RelE3 is a toxin from Gammaproteobacteria, and the sequence used here may represent a single domain of it. The site addressed by this nanobody comprised a strand near the target's N-terminus and the neighboring helices.

Target sequence: MATVVYSARALDHLEQAFAFLRRENPRAARESVVAIRSAATLLAAHPLAGRRLHGDIRELVISFGQTGYVALYRFVPARQEIRILAIRHQRELHYRP

Starting nanobody: QVQLVESGGGLVQAGGSLRLACIASGRTSDLYVMAWFRQAPGKEREFVAAILLRLGTTYYGESVKGRFTISRDNAKNTVYLQMNRLKPEDTAVYFCAARPSLRYPPDAGENYAFWGQGTQVTVSS

The two are predicted to dock like this:
Amino acid sequence: MATVVYSARALDHLEQAFAFLRRENPRAARESVVAIRSAATLLAAHPLAGRRLHGDIRELVISFGQTGYVALYRFVPARQEIRILAIRHQRELHYRP
Amino acid sequence: QVQLVESGGGLVQAGGSLRLACIASGRTSDLYVMAWFRQAPGKEREFVAAILLRLGTTYYGESVKGRFTISRDNAKNTVYLQMNRLKPEDTAVYFCAARPSLRYPPDAGENYAFWGQGTQVTVSS
Repeated sequence: MATVVYSARALDHLEQAFAFLRRENPRAARESVVAIRSAATLLAAHPLAGRRLHGDIRELVISFGQTGYVALYRFVPARQEIRILAIRHQRELHYRP
Repeated sequence: QVQLVESGGGLVQAGGSLRLACIASGRTSDLYVMAWFRQAPGKEREFVAAILLRLGTTYYGESVKGRFTISRDNAKNTVYLQMNRLKPEDTAVYFCAARPSLRYPPDAGENYAFWGQGTQVTVSS
């Protein structure tokens, strides 16, 4: 099984997303953590599960409740590693810096 | 507002194992990351391992990858470092660190807000 790690950018995106949810909908905040952990488990077992965008970059939708995130990631076969590169809310037009 | 106390250090022969514990107390609900760093005399502080407390993701320094395992007891505010196949080069003071933010790289020691006083690990040949 592959290991899943987050880039510094993805960690920043997660902190912003968690801070927003904690203020607006604490139940959704707890659900988002469960959903992200489940998505990580899925990618560890099935690194190519996400939709291919271009090259080795893939995208996975992570749903919880009536909302979700989109995770941009890369599988690095030599290291057996999934690198989450960015996280965005489904309604965002672009990934945040 | 957060206190970190390390335990489990000691003297061990090369090839042996030790398990360190770091117990957090105080306002621990704000913590996002806990980590281990180490420092040998005359050397720079080195990143050892980190765990994202809510997501469970782990990160390791290259020199310990495959030998050390960081874990968390979800029922307690305790993080562990299992150290296997120890080498004399692992001899150092091991510090527990914690921070209330996810947004920095886990190995960036300057961004950890809370630090323990350290526990000595000595690996003899």

Nothing here was measured: every structure and every effect on binding is a prediction. Residues are numbered sequentially along each chain, without an antibody numbering scheme.

In the starting model, the binder's CDR2 lay against target Val5, Tyr6, Ile36 and Arg37. CDR3 covered the helix carrying Ala8, Leu11, Asp12, Leu14, Glu15 and Phe18, while CDR1 reached target Arg22. All mutations were in the binder, and each mutant was compared with the parent sequence, the best design at that point.

## Arg103 and Pro106

Arg103 to Glu and Pro106 to Ile, both in CDR3, were together predicted to be severely damaging. Arg103 had formed salt bridges with target Asp12 and Glu15, and Pro106 had rested on target Leu11. The mutant could not be placed reliably. Charge repulsion and a less constrained loop were both plausible causes.

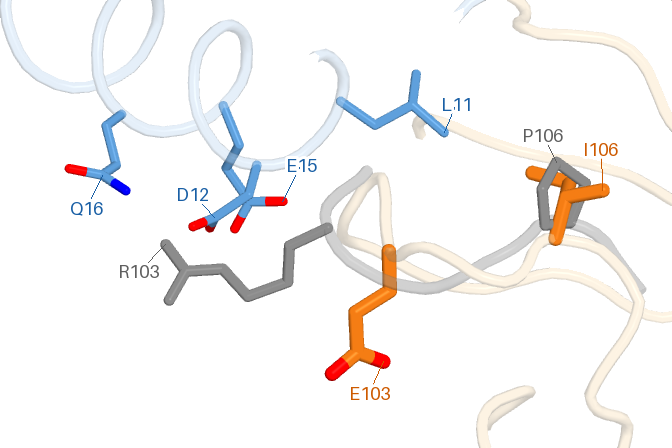
Arg103 to Glu and Pro106 to Ile overlaid on the parent's pose near target Leu11, Asp12 and Glu15, with old side chains gray, new ones orange and target residues blue. Each close-up shows one of several predicted models, with close polar atoms joined by dashes; the text goes by what most predictions agree on, which may be fewer bonds.

## Tyr59 and Leu102

Tyr59 to Ile in CDR2, with Leu102 to Tyr in CDR3, was predicted to be tolerated, and the parent sequence stayed. Tyr59 had touched target Val5 and hydrogen-bonded to the Tyr6 backbone, whereas Ile made no lasting contact. Tyr102 kept target Leu11 and Glu15 but lost Leu14 and Phe18. The pose shifted, and new contacts, including a salt bridge from binder Asp30 to target Arg22, may have compensated.

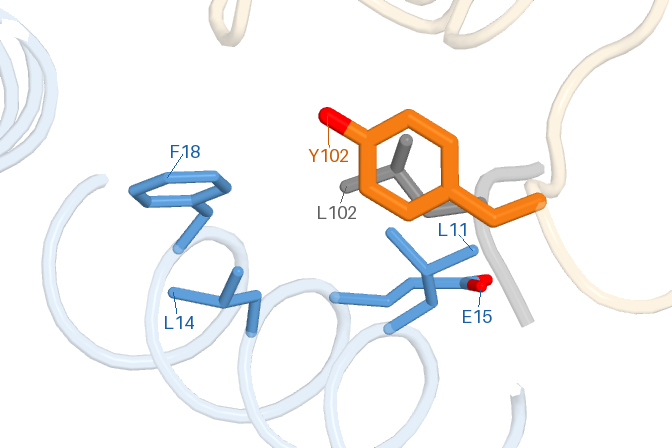
Leu102 to Tyr beside target Leu11, Leu14, Glu15 and Phe18.

## Thr57 and Tyr104

The calculation favored Thr57 to Ser in CDR2 combined with Tyr104 to Gly in CDR3. Ser57 preserved the packing on target Tyr6 and added a hydrogen bond to the Val4 backbone. Tyr104 had only grazed target Leu11, while the Gly104 backbone hydrogen-bonded to Asp12. Binder Leu52 also settled against target Tyr6. Smaller residues may have allowed a closer fit, though neither mutation could be credited alone. Both were carried forward.

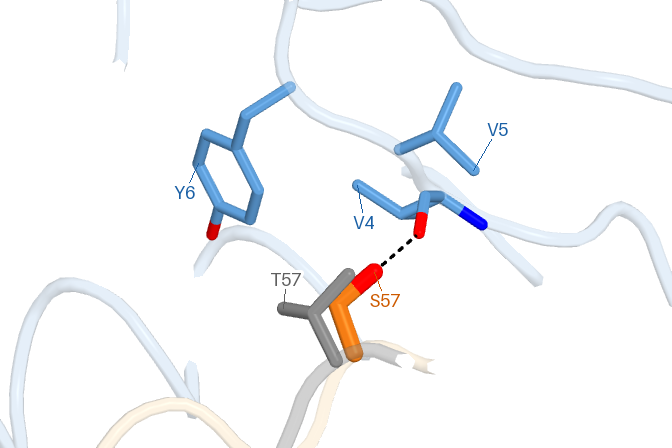
Thr57 to Ser beside target Val4, Val5 and Tyr6.

## Tyr32

Tyr32 to Arg in CDR1 was predicted to strengthen binding and joined the parent sequence. It replaced a hydrogen bond to target Arg22 with a close approach of like charges, while binder Arg54 gained packing on target Val33. These contacts did not readily explain the gain.

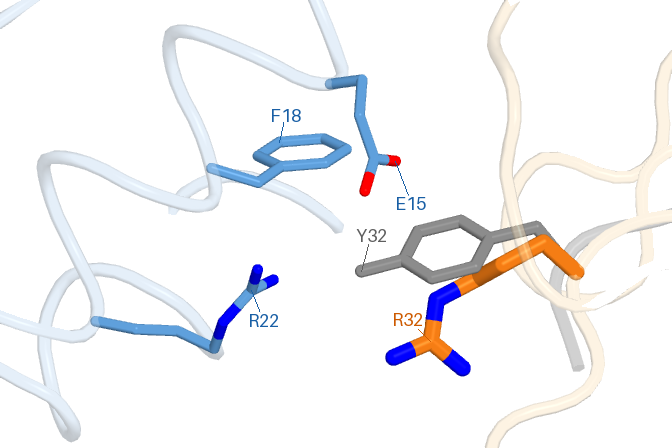
Tyr32 to Arg near target Glu15, Phe18 and Arg22.

## Leu55 and Arg103

With Leu55 to Lys in CDR2 and Arg103 to Asn in CDR3, the modelled interface deteriorated sharply. Leu55 had packed against target Tyr6 and Ile36, and Arg103 against Asp12 and Glu15. No dependable pose remained. The mutant put a charge on a hydrophobic patch and removed one from an acidic patch, and either could have been responsible.

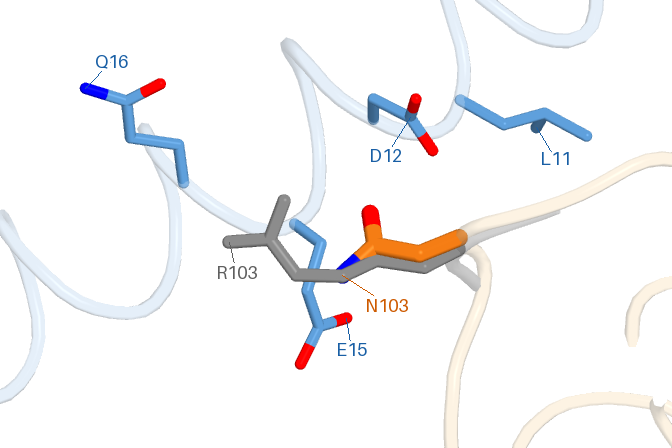
Arg103 to Asn overlaid on the parent's pose near target Asp12 and Glu15.

## Arg54

Arg54 to Pro in CDR2 left predicted binding about the same and was not adopted. Proline kept the backbone hydrogen bond to target Arg37 and removed a positive charge near Arg22. Lost packing on target Val33, and between binder Leu102 and target Leu11, perhaps offset that relief.

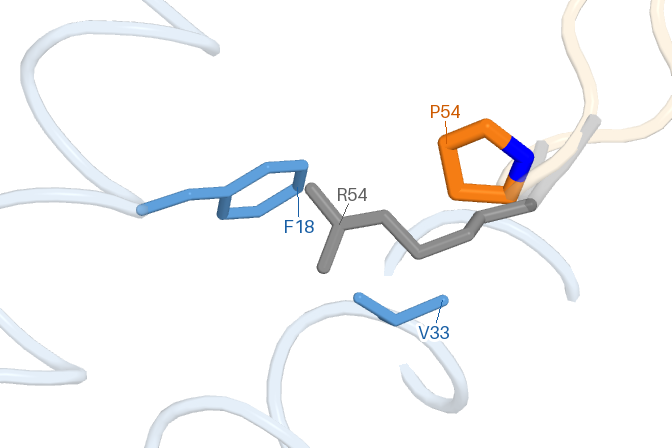
Arg54 to Pro near target Phe18 and Val33.

## Leu52 and Arg103

Leu52 to Tyr in CDR2, paired with Arg103 to Lys, was strongly disfavored by the calculation. Leu52 had lain against target Tyr6 and Arg103 against Asp12 and Glu15, but the mutant's placement was uncertain. Tyrosine may have been too bulky, or lysine a poor substitute for arginine's flat guanidinium group despite sharing its charge.

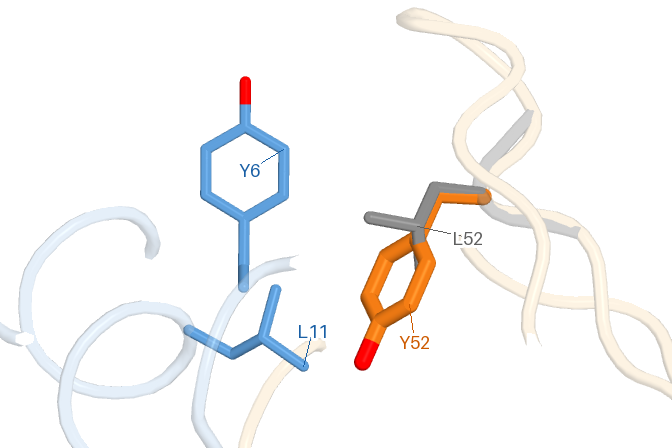
Leu52 to Tyr overlaid on the parent's pose near target Tyr6 and Leu11.

## Ser57

Ser57 to Tyr was predicted to weaken binding greatly. Serine had fitted against target Tyr6 while hydrogen-bonding to the Val4 backbone. The mutant had no convincing pose, suggesting too little room for a large ring beside this strand.

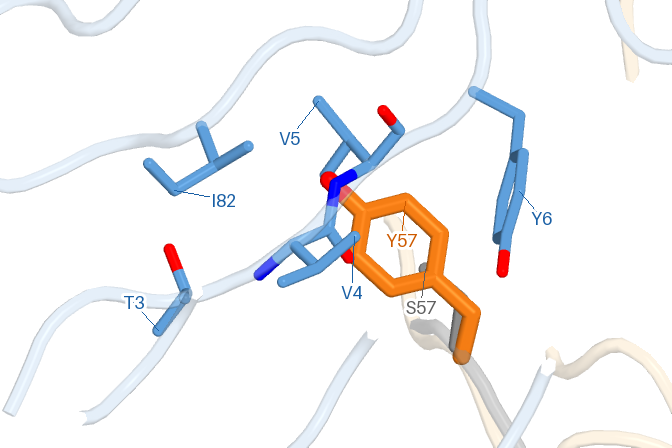
Ser57 to Tyr overlaid on the parent's pose near target Val4, Val5 and Tyr6.

## Ser101

Ser101 to Asp in CDR3 was predicted to be highly damaging. Serine made only marginal contact with target Glu15 in the parent sequence, yet the mutant could not be positioned with confidence. Repulsion between neighboring carboxylates was the likely reason.

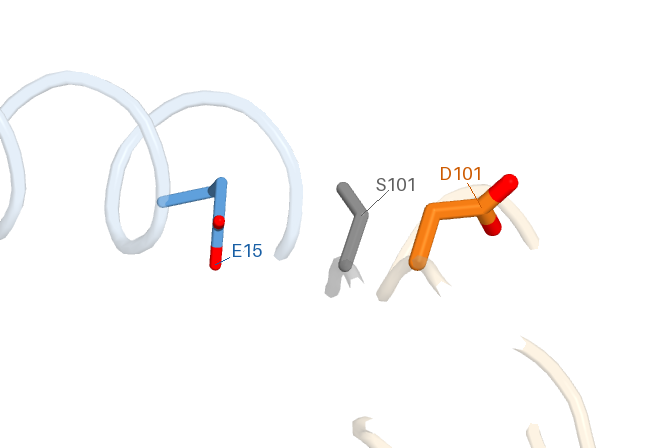
Ser101 to Asp near target Glu15.

## Pro105

Pro105 to Leu in CDR3 was tolerated in the calculation, without displacing the parent sequence. Both side chains packed on target Ala8. Binder Arg103 gained a salt bridge to target Asp12 while Gly104 lost its hydrogen bond to that residue, apparently an even exchange.

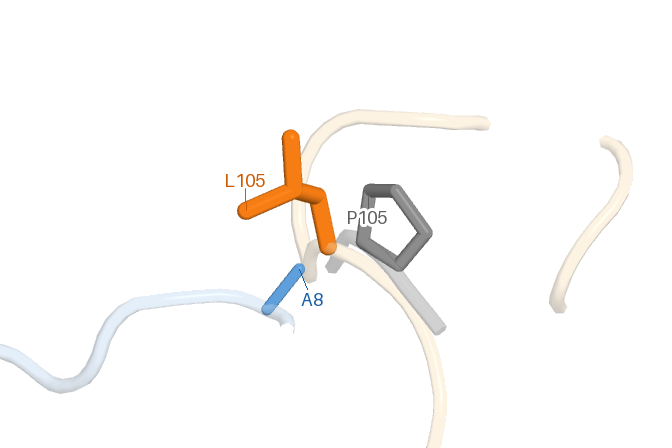
Pro105 to Leu against target Ala8.

## Leu55

The calculation heavily disfavored Leu55 to Arg, which yielded no reliable pose. A long, charged side chain probably could not replace leucine's hydrophobic packing on target Tyr6 and Ile36, especially near target Arg37. This suggested that the earlier Lys55 could have been harmful by itself.

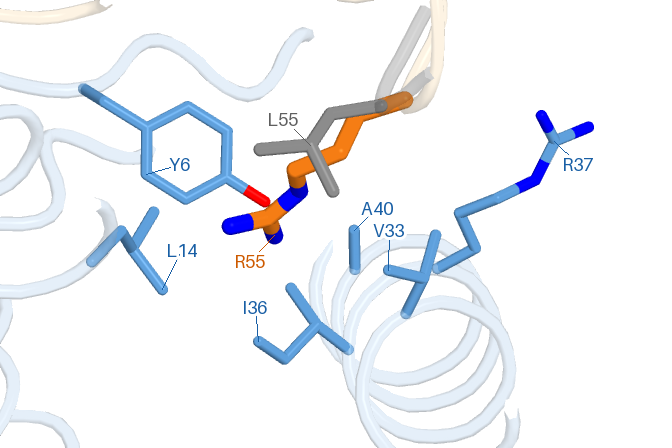
Leu55 to Arg overlaid on the parent's pose near target Tyr6, Ile36 and Arg37.

## Ser57

Ser57 to His made the modelled interface deteriorate markedly. Histidine packed on target Val4 and Tyr6, and binder Leu52 reached target Leu11, but the hydrogen bond to the Val4 backbone disappeared. Extra packing seemed a poor substitute for serine's compact polar fit.

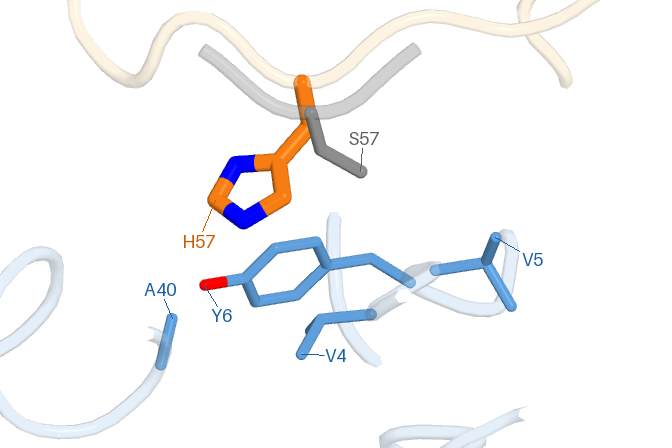
Ser57 to His beside target Val4, Val5 and Tyr6.

## Arg54

Arg54 to Glu was predicted to be advantageous, and this mutant became the parent sequence. Glutamate turned the like-charge pairing with target Arg22 into a salt bridge, while preserving the packing on Val33 and the backbone hydrogen bond to Arg37. Proline had merely removed the charge, so the added attraction and retained packing probably made the difference.

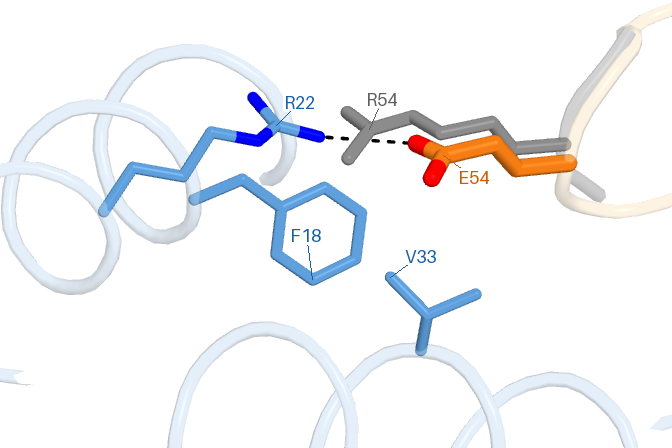
Arg54 to Glu near target Phe18, Arg22 and Val33.

## Leu52

For Leu52 to Glu, the prediction was much weaker binding. Leucine had packed on target Tyr6, and the mutant found no trustworthy pose. Burying a carboxylate beside that ring would probably be costly, since it must shed water without an obvious charged partner.

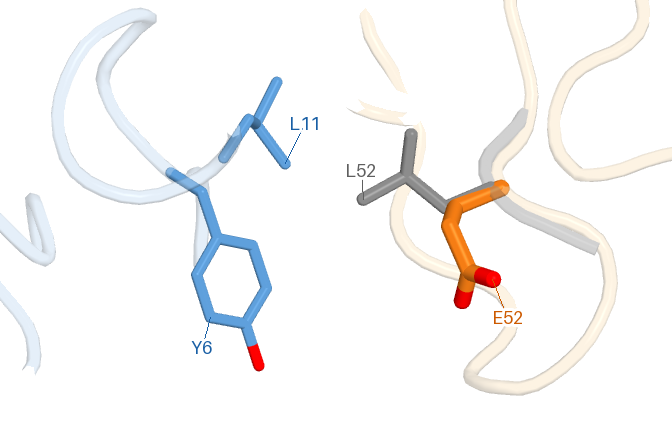
Leu52 to Glu overlaid on the parent's pose near target Tyr6 and Leu11.

## Tyr59

Tyr59 to Met was strongly disfavored in the model. Methionine abandoned target Val5 and the Tyr6 backbone for Ser7, Ala8 and Leu11. As the pose shifted, binder Leu52 and Leu55 left target Tyr6, and Leu52 moved to Leu14 and Glu15. Tyr59 thus appeared to hold CDR2 in register. The earlier mutant containing Ile59 had also shifted, though without a net penalty, perhaps because it found better compensation.

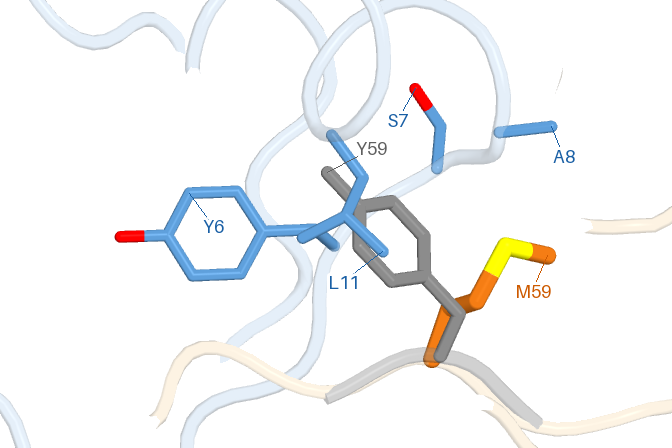
Tyr59 to Met, with the old binder overlaid on the new pose, near target Tyr6, Ser7, Ala8 and Leu11.

## Ser57

Ser57 to Ile was predicted to weaken binding. Isoleucine touched target Val4 and Tyr6 but had no hydroxyl to bond with the Val4 backbone. Binder Leu52 also lost target Tyr6, and Leu102 lost Leu11. The penalty was milder than for either ring, consistent with limited space.

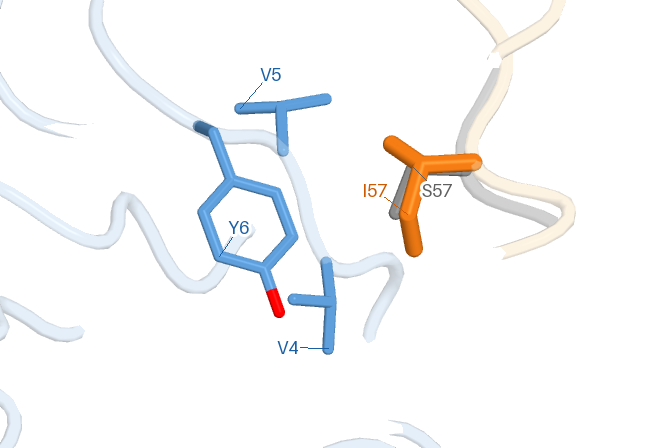
Ser57 to Ile beside target Val4, Val5 and Tyr6.

## Gly56

Gly56 to Glu in CDR2 had little predicted effect and was not kept. Glycine had made no consistent contact, whereas glutamate lay against target Arg37 without forming a salt bridge. Binder Tyr59 gained packing on target Tyr6, but Leu102 lost Leu11.

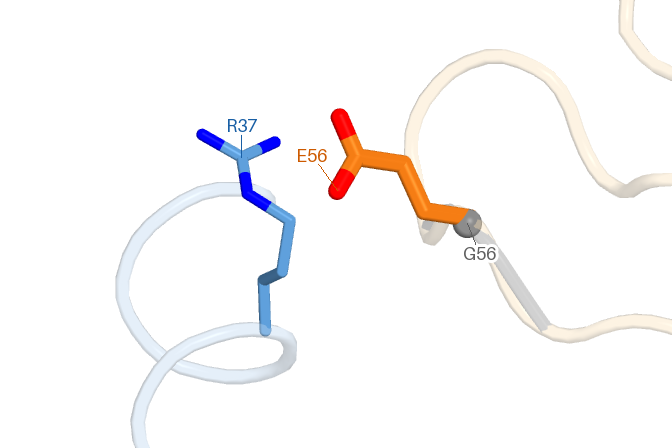
Gly56 to Glu beside target Arg37.

## Tyr59

Tyr59 to His was predicted to be damaging. Histidine packed on target Val5 and Tyr6 but lost the hydrogen bond to the Tyr6 backbone, possibly for lack of reach. New contacts from binder Leu55 to target Phe18, and a salt bridge from framework Lys65 to target Glu81, did not make up the deficit.

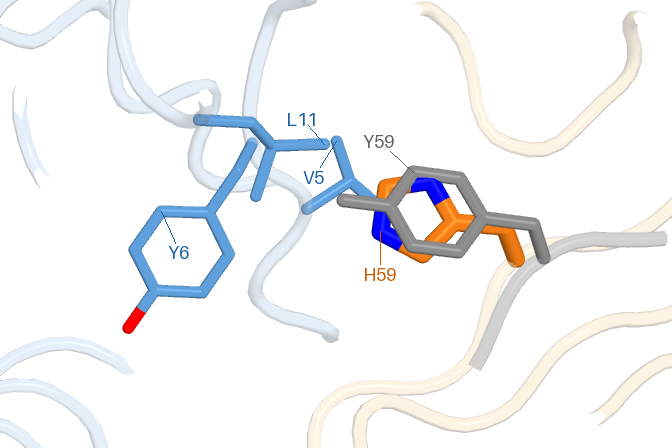
Tyr59 to His near target Val5, Tyr6 and Leu11.

## The resulting design

The best design carried Tyr32 to Arg, Arg54 to Glu, Thr57 to Ser and Tyr104 to Gly. The calculation favored it strongly over the starting nanobody and gave it a confident interface.

Final nanobody: QVQLVESGGGLVQAGGSLRLACIASGRTSDLRVMAWFRQAPGKEREFVAAILLELGSTYYGESVKGRFTISRDNAKNTVYLQMNRLKPEDTAVYFCAARPSLRGPPDAGENYAFWGQGTQVTVSS

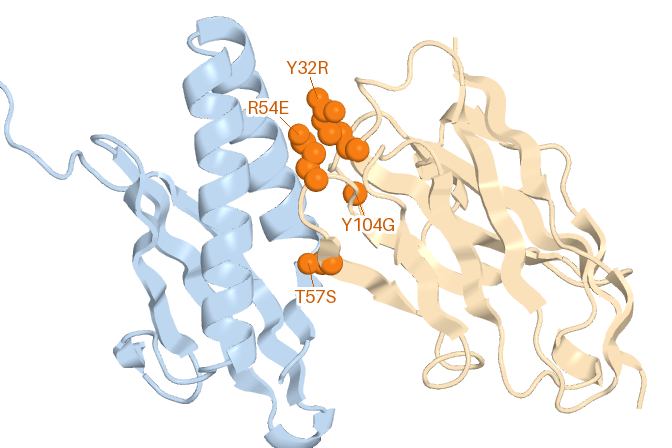
The final complex, with the target pale blue, the binder pale orange and side chains that differ from the start as orange spheres.

## What the predictions favored

Around target Tyr6, the predictions favored leucines at binder positions 52 and 55, a small serine at 57 bonding to the Val4 backbone, and tyrosine at 59 bonding to the Tyr6 backbone. An acidic residue at 54 suited target Arg22. Arg32 was also favored, although its advantage remained unexplained.

Along the target helix, binder Leu102 and Pro106 covered hydrophobic surface, while Arg103 and Gly104 met Glu15 and Asp12, respectively. Every mutant lacking Arg103 fared badly, but each carried another mutation, so keeping it is a precaution. Positions 56 and 105 accepted the substitutions tried.

The calculations argued against charged residues at binder positions 52 and 55, bulk at 57, replacing Tyr59 on its own, and an acidic side chain at 101 facing target Glu15.